The starting design is a 115-residue nanobody (VHH) directed at the 23S rRNA (guanosine(2251)-2'-O)-methyltransferase RlmB from the Cyanobacteriota/Melainabacteria group. The target sequence may represent only one domain of the enzyme.

Target: MFRYRDLSELLELLKAKSEPPFFLLLDGIEDPHNLGAILRTAEAAGVHGVVIRKARQVPVTETVIKVSTGAANFVPIARVPNIAEAIRSLKKEMIKIVGVEIDGKRLYNEADYREAVALVIGSEGKGLSRLVKEQCDEVVRLPMKGKISSLNASVAAGIVLYEVLRQRGQGSP

Starting design: QVQLQESGGGLVQAGGSLRLSCAVSGITANYYLAYWYRQAPGKQRELVAIIKWAGSTEYADSAKGRFTISRDNTKNTVYLQMDNLKPEDTAVYYCNAKLLSSEYWGQGTQVTVSS

Predicted structure:
Amino acid sequence: MFRYRDLSELLELLKAKSEPPFFLLLDGIEDPHNLGAILRTAEAAGVHGVVIRKARQVPVTETVIKVSTGAANFVPIARVPNIAEAIRSLKKEMIKIVGVEIDGKRLYNEADYREAVALVIGSEGKGLSRLVKEQCDEVVRLPMKGKISSLNASVAAGIVLYEVLRQRGQGSP
Amino acid sequence: QVQLQESGGGLVQAGGSLRLSCAVSGITANYYLAYWYRQAPGKQRELVAIIKWAGSTEYADSAKGRFTISRDNTKNTVYLQMDNLKPEDTAVYYCNAKLLSSEYWGQGTQVTVSS
């Protein structure tokens, strides 16, 4: 039975883990297919909690749960009115905030994800909102060699999520 | 119940070394931020060093190059290696652990550096 948590519940659940915090924040994912795929991938990568925006964000519906192959029932999910405020709360806990955006100054695999980290993925068409981007400790990009200027949001999330998993399994970037 | 117990303080001549230990119980090893603070007589408590979940470290300017924070996960113990000690390092040293919104303190151990 799916239910939303609040952010403080996500933080409390981490007390039972033996790993550095690993969060995913979604700033305006509107397509239920993308949200479901992101949740499936987040569960597989060992994400400790997912934070979604309340407004202009698709909620976790039965369709999203089905697309996620049930992963939405295993990954704790918080819904917050303001992603920027959630970021400020996580920073107080010494959690590094890494945004993913086409104009990021660093390649995604050059950032260090071994300590506590929260990844922020923006909307399919607009990316990160300005305030959210300003709150990030750093912004990374995926390298693009082709003519297409952006990736599907769930694909971009998956690449960065698995880079976190790769680094934590090897102990270095 | 979370408990932090410092040890290793004492009297040392300037230029000498001490190793402080903080034995931690009630929290899973490597799943908390660990801090060393110190408080000299008549002064406010000040941060000395931090060790994070995966072992990265940060130091106050006064400690850089002389002090090293480390953690032994097998023993669930946090250390502060203090080298080239100076009289101004004289203080009560406190171990502090943060598990997200929760914070725990030890009772402190006295370090006295004679000139």
């Amino acid at each position: 039975m799916f239910r939303y948590r609040d952010l403080s519940e996500l933080l409390e659940l981490l007390k039972a883990k033996s790993e550095p915090p690993f969060f995913l924040l979604l700033d305006g994912i509107e397509d239920p297919h993308n949200l479901g795929a992101i949740l499936r991938t987040a569960e597989a990568a060992g994400v400790h909690g997912v934070v979604i925006r309340k407004a202009r964000q698709v909620p976790v519906t039965e369709t999203v749960i089905k697309v996620s192959t049930g992963a939405a029932n295993f990954v704790p999910i918080a819904r917050v009115p303001n992603i920027a405020e959630a970021i400020r709360s996580l920073k107080k806990e010494m959690i590094k905030i890494v945004g993913v955006e086409i104009d990021g100054k660093r390649l995604y695999n050059e950032a260090d994800y071994r300590e506590a980290v929260a990844l922020v993925i923006g909307s399919e068409g607009k990316g990160l909102s300005r305030l959210v981007k300003e709150q990030c400790d750093e912004v990374v990009r995926l390298p693009m060699k082709g003519k297409i200027s952006s990736l599907n949001a769930s694909v971009a999330a998956g690449i960065v999520l698995y880079e976190v998993l790769r680094q934590r399994g090897q102990g270095s970037p | 119940q979370v408990q932090l117990q410092e040890s290793g303080g004492g009297l040392v001549q300037a230029g000498g070394s001490l190793r402080l230990s903080c034995a931690v119980s009630g929290i899973t090893a490597n799943y908390y931020l660990a801090y060393w603070y110190r408080q000299a007589p008549g002064k406010q408590r000040e941060l000395v060093a931090i060790i994070k979940w995966a072992g990265s470290t940060e130091y106050a300017d006064s400690a850089k190059g002389r002090f090293t924070i480390s953690r032994d996960n097998t023993k669930n113990t946090v250390y502060l290696q203090m080298d080239n000690l100076k009289p101004e390092d004289t203080a009560v040293y406190y171990c502090n652990a943060k598990l997200l919104s929760s914070e725990y303190w030890g009772q402190g151990t006295q370090v006295t550096v004679s000139s």

All structures are models, and all binding outcomes are predictions drawn from them rather than measurements. Numbering runs sequentially along each chain and follows no antibody scheme.

The nanobody engages the target with all three CDRs. In CDR1, Tyr31 lies along target residues Leu14 to Glu19, and Leu33 touches target Met94. In CDR2, Trp53 rests against target Pro20, Pro21, Met94 and Ala116, while the backbone of binder residues 53 to 56 hydrogen-bonds to target Glu115. CDR3 meets two helices, with Leu100 set against target Leu11, Leu14 and Glu93. Each step is compared with the baseline, the best design up to that point.

## Step 1: position 54

Changing alanine 54 to threonine is predicted to diminish binding. In CDR2, Ala54 touches target Glu115 and hydrogen-bonds to it through the backbone. The variant cannot be placed reliably on the target, so its contacts are unknown, but a branched side chain may be hard to accommodate here. The baseline stands.

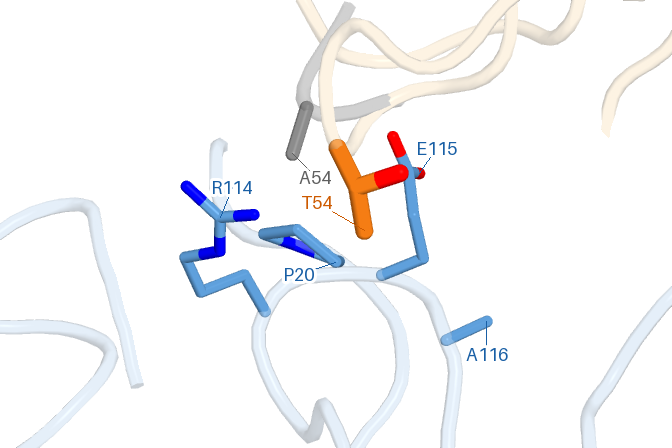
Alanine 54 to threonine, overlaid on the earlier pose near target Pro20, Arg114, Glu115 and Ala116, with the old side chain gray, the new one orange and target residues blue. Only one of the repeated predictions is pictured each time, with dashes for its possible hydrogen bonds; the text follows the consensus of the predictions, so the two can differ.

## Step 2: position 100

With leucine 100 changed to threonine, the nanobody is expected to be a weaker binder. This model also lacks a dependable binding position. A shorter, polar side chain presumably covers target Leu11 and Leu14 less well, and leucine stays.

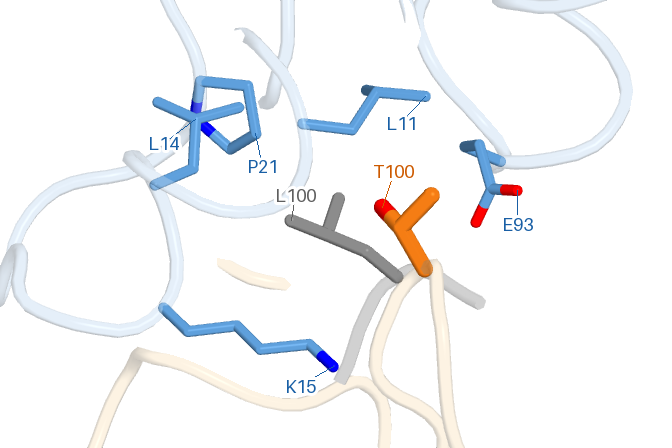
Leucine 100 to threonine, overlaid on the earlier pose near target Leu11, Leu14, Lys15 and Glu93.

## Step 3: positions 29, 101 and 102

Three substitutions, alanine 29 to glutamine, serine 101 to glutamine and serine 102 to threonine, are together predicted to boost binding. Ala29 has no consistent partner, whereas the longer Gln29 reaches target Lys15 and hydrogen-bonds to its backbone. Gln101 keeps the backbone bond to target Glu93, while Thr102 gives up the serine's bond to Lys15. Elsewhere, binder Trp53 gains a hydrogen bond to the Glu93 backbone. No single substitution can be credited, and all three enter the baseline.

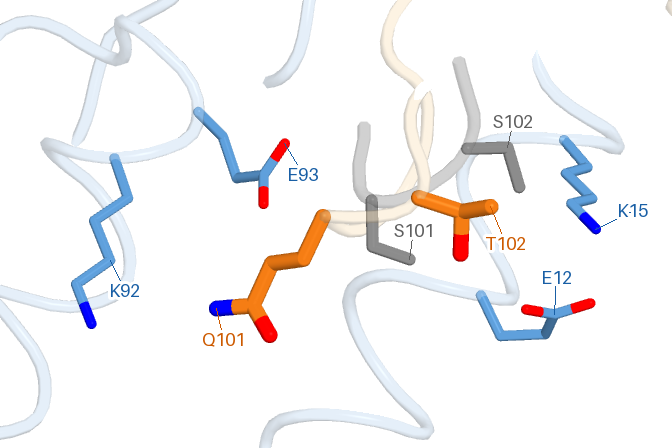
Serine 101 to glutamine and serine 102 to threonine, with target Glu12, Lys15, Lys92 and Glu93.

## Step 4: position 100

Predicted affinity rises when leucine 100 becomes isoleucine. In the baseline, the leucine touches target Leu11, Glu12 and Lys15. Isoleucine keeps Leu11 and Lys15 but exchanges Glu12 for Leu14, a more natural partner for a hydrocarbon side chain. The neighboring Gln101 also gains a hydrogen bond to target Ser8. A better fit against this helix is a plausible explanation, and Ile100 is carried forward.

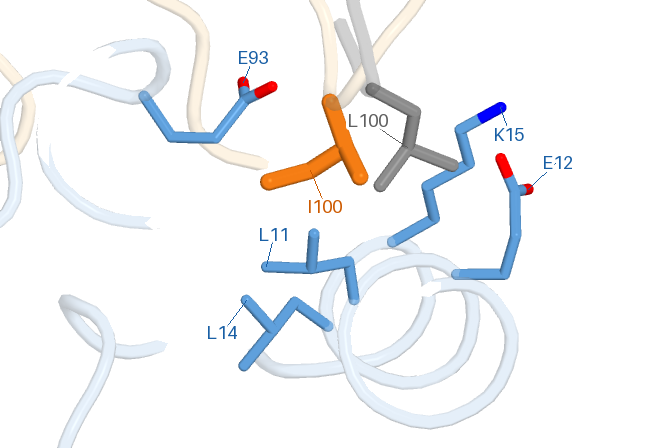
Leucine 100 to isoleucine, with target Leu11, Glu12, Leu14, Lys15 and Glu93.

## Step 5: position 33

The substitution of leucine 33 to proline is computed to be favorable. Leucine touches target Glu93 and Met94, while the compact proline touches only the methionine. Binder Tyr35 now reaches Met94 too, and Lys52 meets target Glu115. Proline may steady CDR1 or leave its neighbors room to approach, and it joins the baseline.

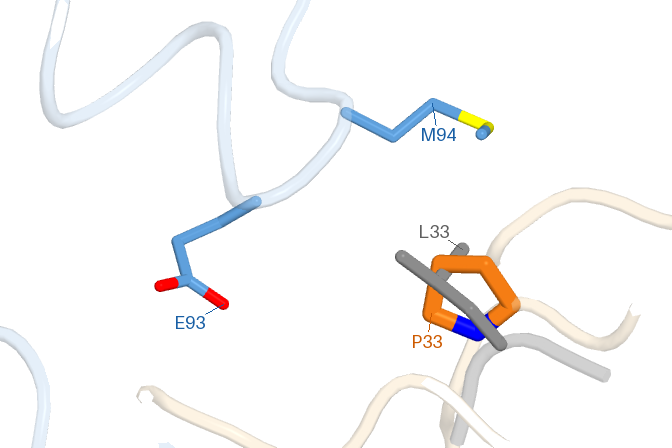
Leucine 33 to proline, with target Glu93 and Met94.

## Step 6: positions 50, 55 and 56

Combining isoleucine 50 to valine, glycine 55 to leucine and serine 56 to leucine is predicted to be deleterious. Val50 still contacts target Met94. Leu55, however, loses the glycine's backbone bond to target Glu115, and Leu56 keeps its backbone bond but has no hydroxyl to offer the glutamate. Poorer hydrogen bonding around this carboxylate is a likely cause, although the three effects cannot be separated. None is retained.

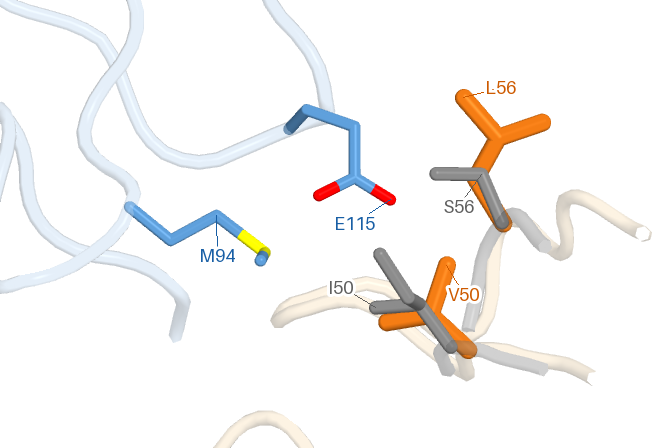
Serine 56 to leucine and isoleucine 50 to valine, with target Met94 and Glu115.

## Step 7: position 100

When isoleucine 100 becomes threonine, predicted affinity falls. Threonine still touches target Leu11 and Leu14 but no longer reaches Lys15, which binder Leu99 picks up. Both side chains branch at the β-carbon, so branching alone appears insufficient, and isoleucine's greater nonpolar surface probably matters. Ile100 remains.

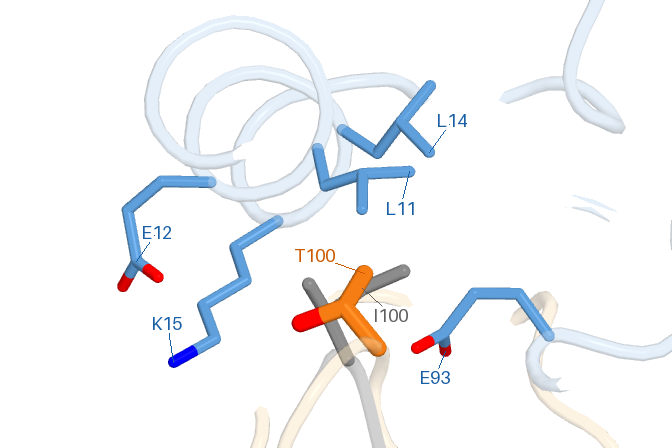
Isoleucine 100 to threonine, with target Leu11, Glu12, Leu14, Lys15 and Glu93.

## Step 8: position 55

Changing glycine 55 to alanine is predicted to be neutral. The backbone hydrogen bond to target Glu115 survives the added methyl group, although binder Lys52 loses touch with that glutamate. The turn apparently does not require glycine, but the baseline keeps it.

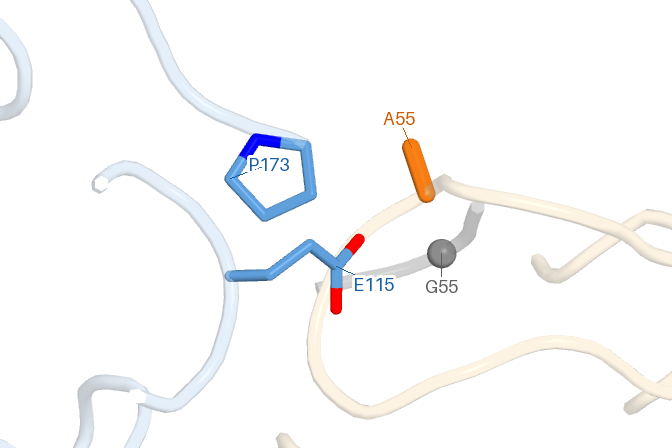
Glycine 55 to alanine, with target Glu115 and Pro173.

## Step 9: position 101

Glutamine 101 to lysine leaves predicted affinity about the same. The baseline glutamine hydrogen-bonds to target Ser8 and Glu12 and lies against Ser8 and Leu11. Lysine retains only a bond to Ser8 and the backbone bond to Glu93. New contacts elsewhere, including binder Leu99 with target Lys15 and Ile100 with Glu93, may compensate. Gln101 is kept.

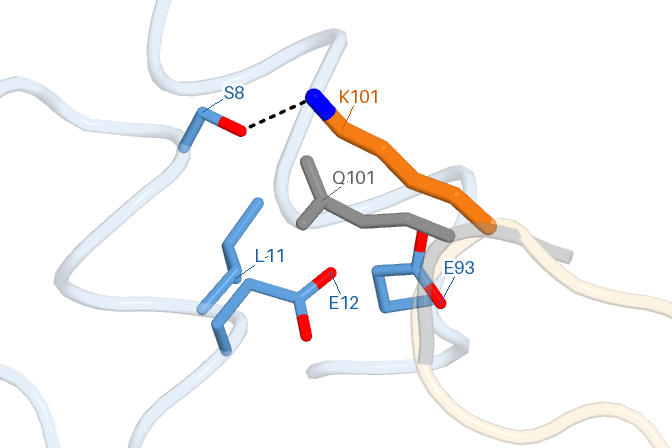
Glutamine 101 to lysine, with target Ser8, Leu11, Glu12 and Glu93.

## Step 10: position 100

Returning isoleucine 100 to leucine is computed to be unfavorable, in agreement with step 4. This time both isomers touch target Leu11, Leu14 and Lys15, so the contacts do not explain the difference. The preference may lie in finer details of shape or loop conformation. The baseline is unchanged.

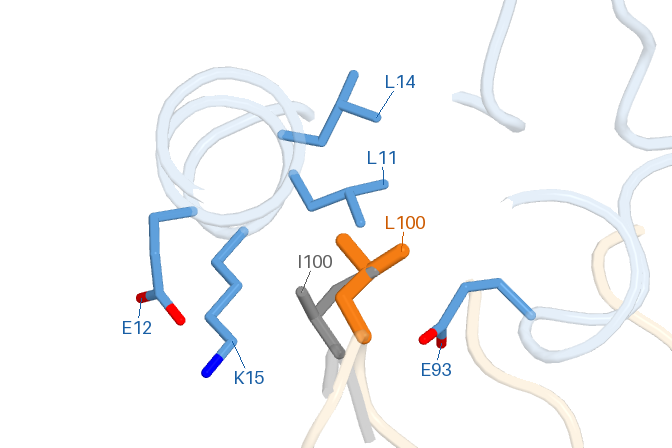
Isoleucine 100 to leucine, with target Leu11, Glu12, Leu14, Lys15 and Glu93.

## Step 11: position 50

The substitution of isoleucine 50 to methionine has little effect on predicted binding. Isoleucine rests against target Met94, which the flexible methionine only grazes. Binder Tyr35 also parts from Met94, and Tyr31 from target Pro20. These contacts seem to contribute little, and Ile50 stays.

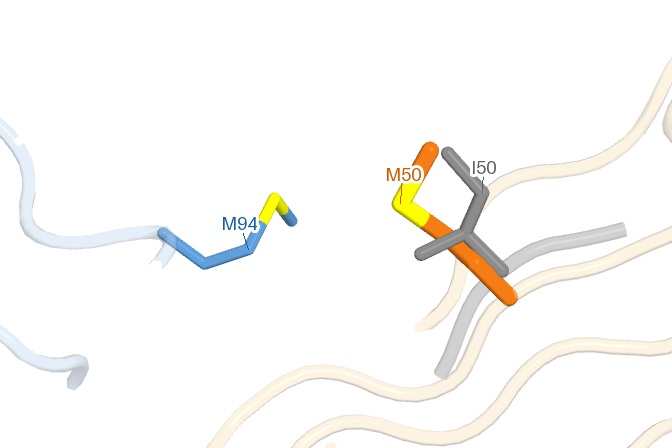
Isoleucine 50 to methionine, with target Met94.

## Step 12: position 55

Changing glycine 55 to lysine is also predicted to be neutral. As with alanine, the backbone bond to target Glu115 persists and binder Lys52 loses its contact there. The new amine forms no salt bridge with the glutamate, which suggests that this position contributes through its main chain. Glycine is retained.

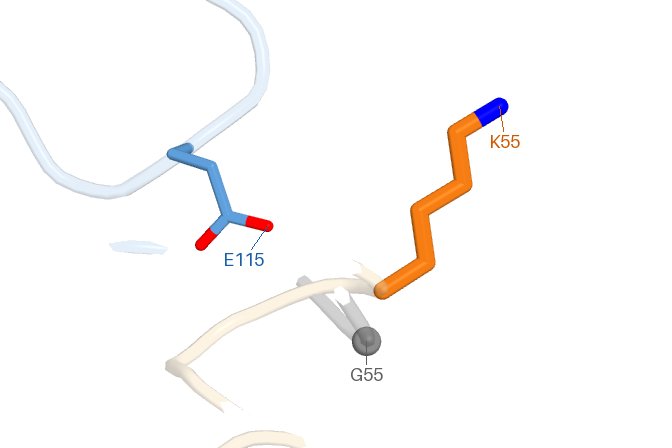
Glycine 55 to lysine, with target Glu115.

## Step 13: positions 33, 100 and 101

A variant with proline 33 to leucine, isoleucine 100 to leucine and glutamine 101 to serine is expected to be a much weaker binder. All three restore starting residues. Ser101 loses the hydrogen bonds to target Ser8, Glu12 and Glu93, and Leu100 shifts from Leu14 toward Glu12 and Glu93. With Leu33 back, binder Tyr35 leaves target Met94 and Lys52 leaves Glu115. Earlier steps already favor Pro33 and Ile100, so the serine's share of the loss is uncertain. The baseline holds.

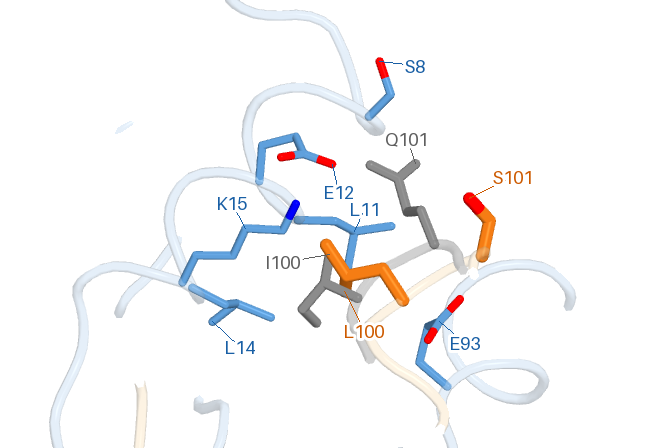
Isoleucine 100 to leucine and glutamine 101 to serine, with target Ser8, Leu11, Glu12, Leu14, Lys15 and Glu93.

## Step 14: position 35

Changing tyrosine 35 to methionine is predicted to be beneficial. The tyrosine, at the end of CDR1, lies against target Met94, whereas its replacement makes only slight contact. Binder Lys98 now reaches Met94 from CDR3. Removing the ring may allow that approach, since Met35's own contacts do not account for the gain. Met35 enters the baseline.

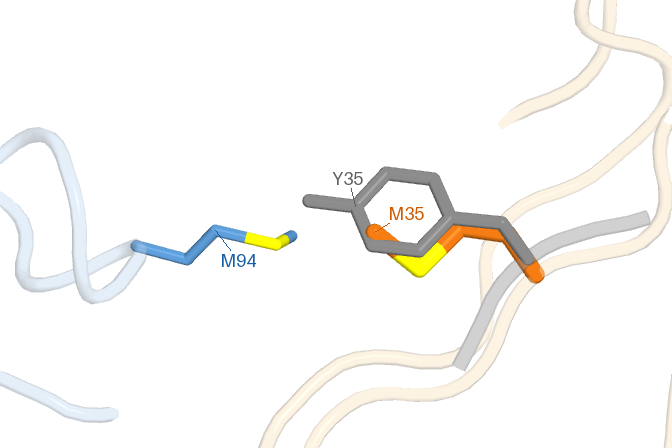
Tyrosine 35 to methionine, with target Met94.

## Step 15: position 54

Predicted affinity falls sharply when alanine 54 becomes proline. Alanine touches target Pro20 and Glu115 and hydrogen-bonds to the latter through its backbone. Proline, which has no amide hydrogen to donate, loses these interactions and meets Arg114 instead. Binder Tyr31 also shifts from target Ser18 and Glu19 toward Pro21 and Ala116. Together with the threonine result, this suggests that the site needs a small residue with an unhindered amide. Ala54 remains.

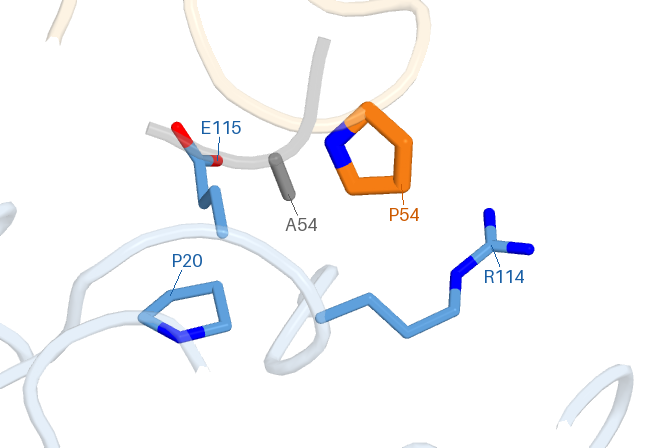
Alanine 54 to proline, with target Pro20, Arg114 and Glu115.

## Step 16: position 53

Tryptophan 53 to histidine is computed to make little difference. The smaller ring keeps contact with target Pro21, Met94 and Ala116 and adds Pro20, and the backbone bond to Glu115 persists. Tryptophan's hydrogen bonds to the backbone of target Glu93 and Met94 disappear, so covering this nonpolar patch may matter more than those bonds. Trp53 is kept.

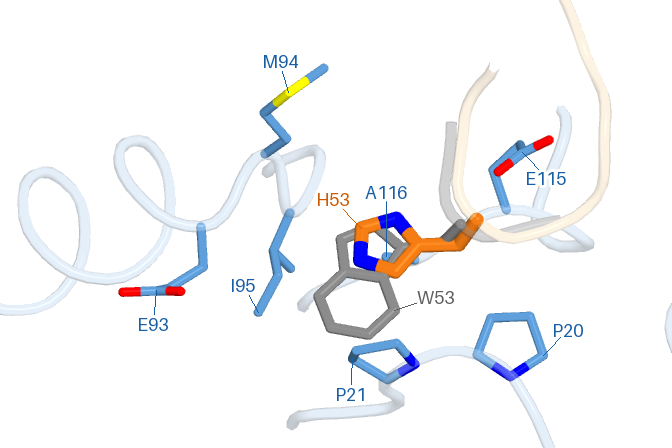
Tryptophan 53 to histidine, with target Pro20, Pro21, Glu93, Met94, Ile95, Glu115 and Ala116.

## The final design

The best design is the baseline established in step 14, carrying Gln29, Pro33, Met35, Ile100, Gln101 and Thr102. Its interface is modeled with confidence, and it is expected to be a far stronger binder than the starting design.

Final design: QVQLQESGGGLVQAGGSLRLSCAVSGITQNYYPAMWYRQAPGKQRELVAIIKWAGSTEYADSAKGRFTISRDNTKNTVYLQMDNLKPEDTAVYYCNAKLIQTEYWGQGTQVTVSS

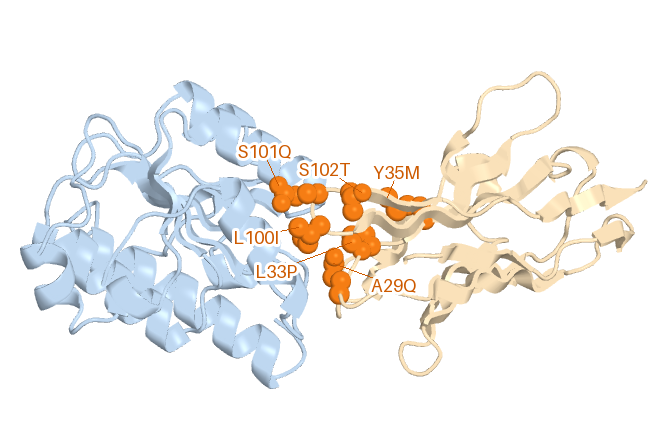
The whole final complex, with the target pale blue, the binder pale orange and the side chains that differ from the start as orange spheres.

## What this target wants from a binder

Against the helix bearing target Leu11, Leu14 and Lys15, the predictions favor isoleucine at binder position 100 over both leucine and threonine. Beside it, a long polar side chain at 101, glutamine or lysine, can reach target Ser8 while its backbone bonds to Glu93. Gln29 and Tyr31 extend the interface over target Lys15 and the following loop, although neither is tested alone.

Around target Met94, the models prefer proline to leucine at binder position 33 and methionine to tyrosine at 35, with Lys98 completing the contact. Position 53 covers the adjoining nonpolar patch about equally well with tryptophan or histidine, and position 50 accepts isoleucine or methionine.

At target Glu115, the predictions favor preserving the hydrogen bonds from the CDR2 backbone, with alanine at 54 and either glycine, alanine or lysine at 55. Serine is the prudent choice at 56, where its hydroxyl also binds the glutamate. The changes to avoid here are threonine and especially proline at 54 and, less certainly, paired leucines at 55 and 56.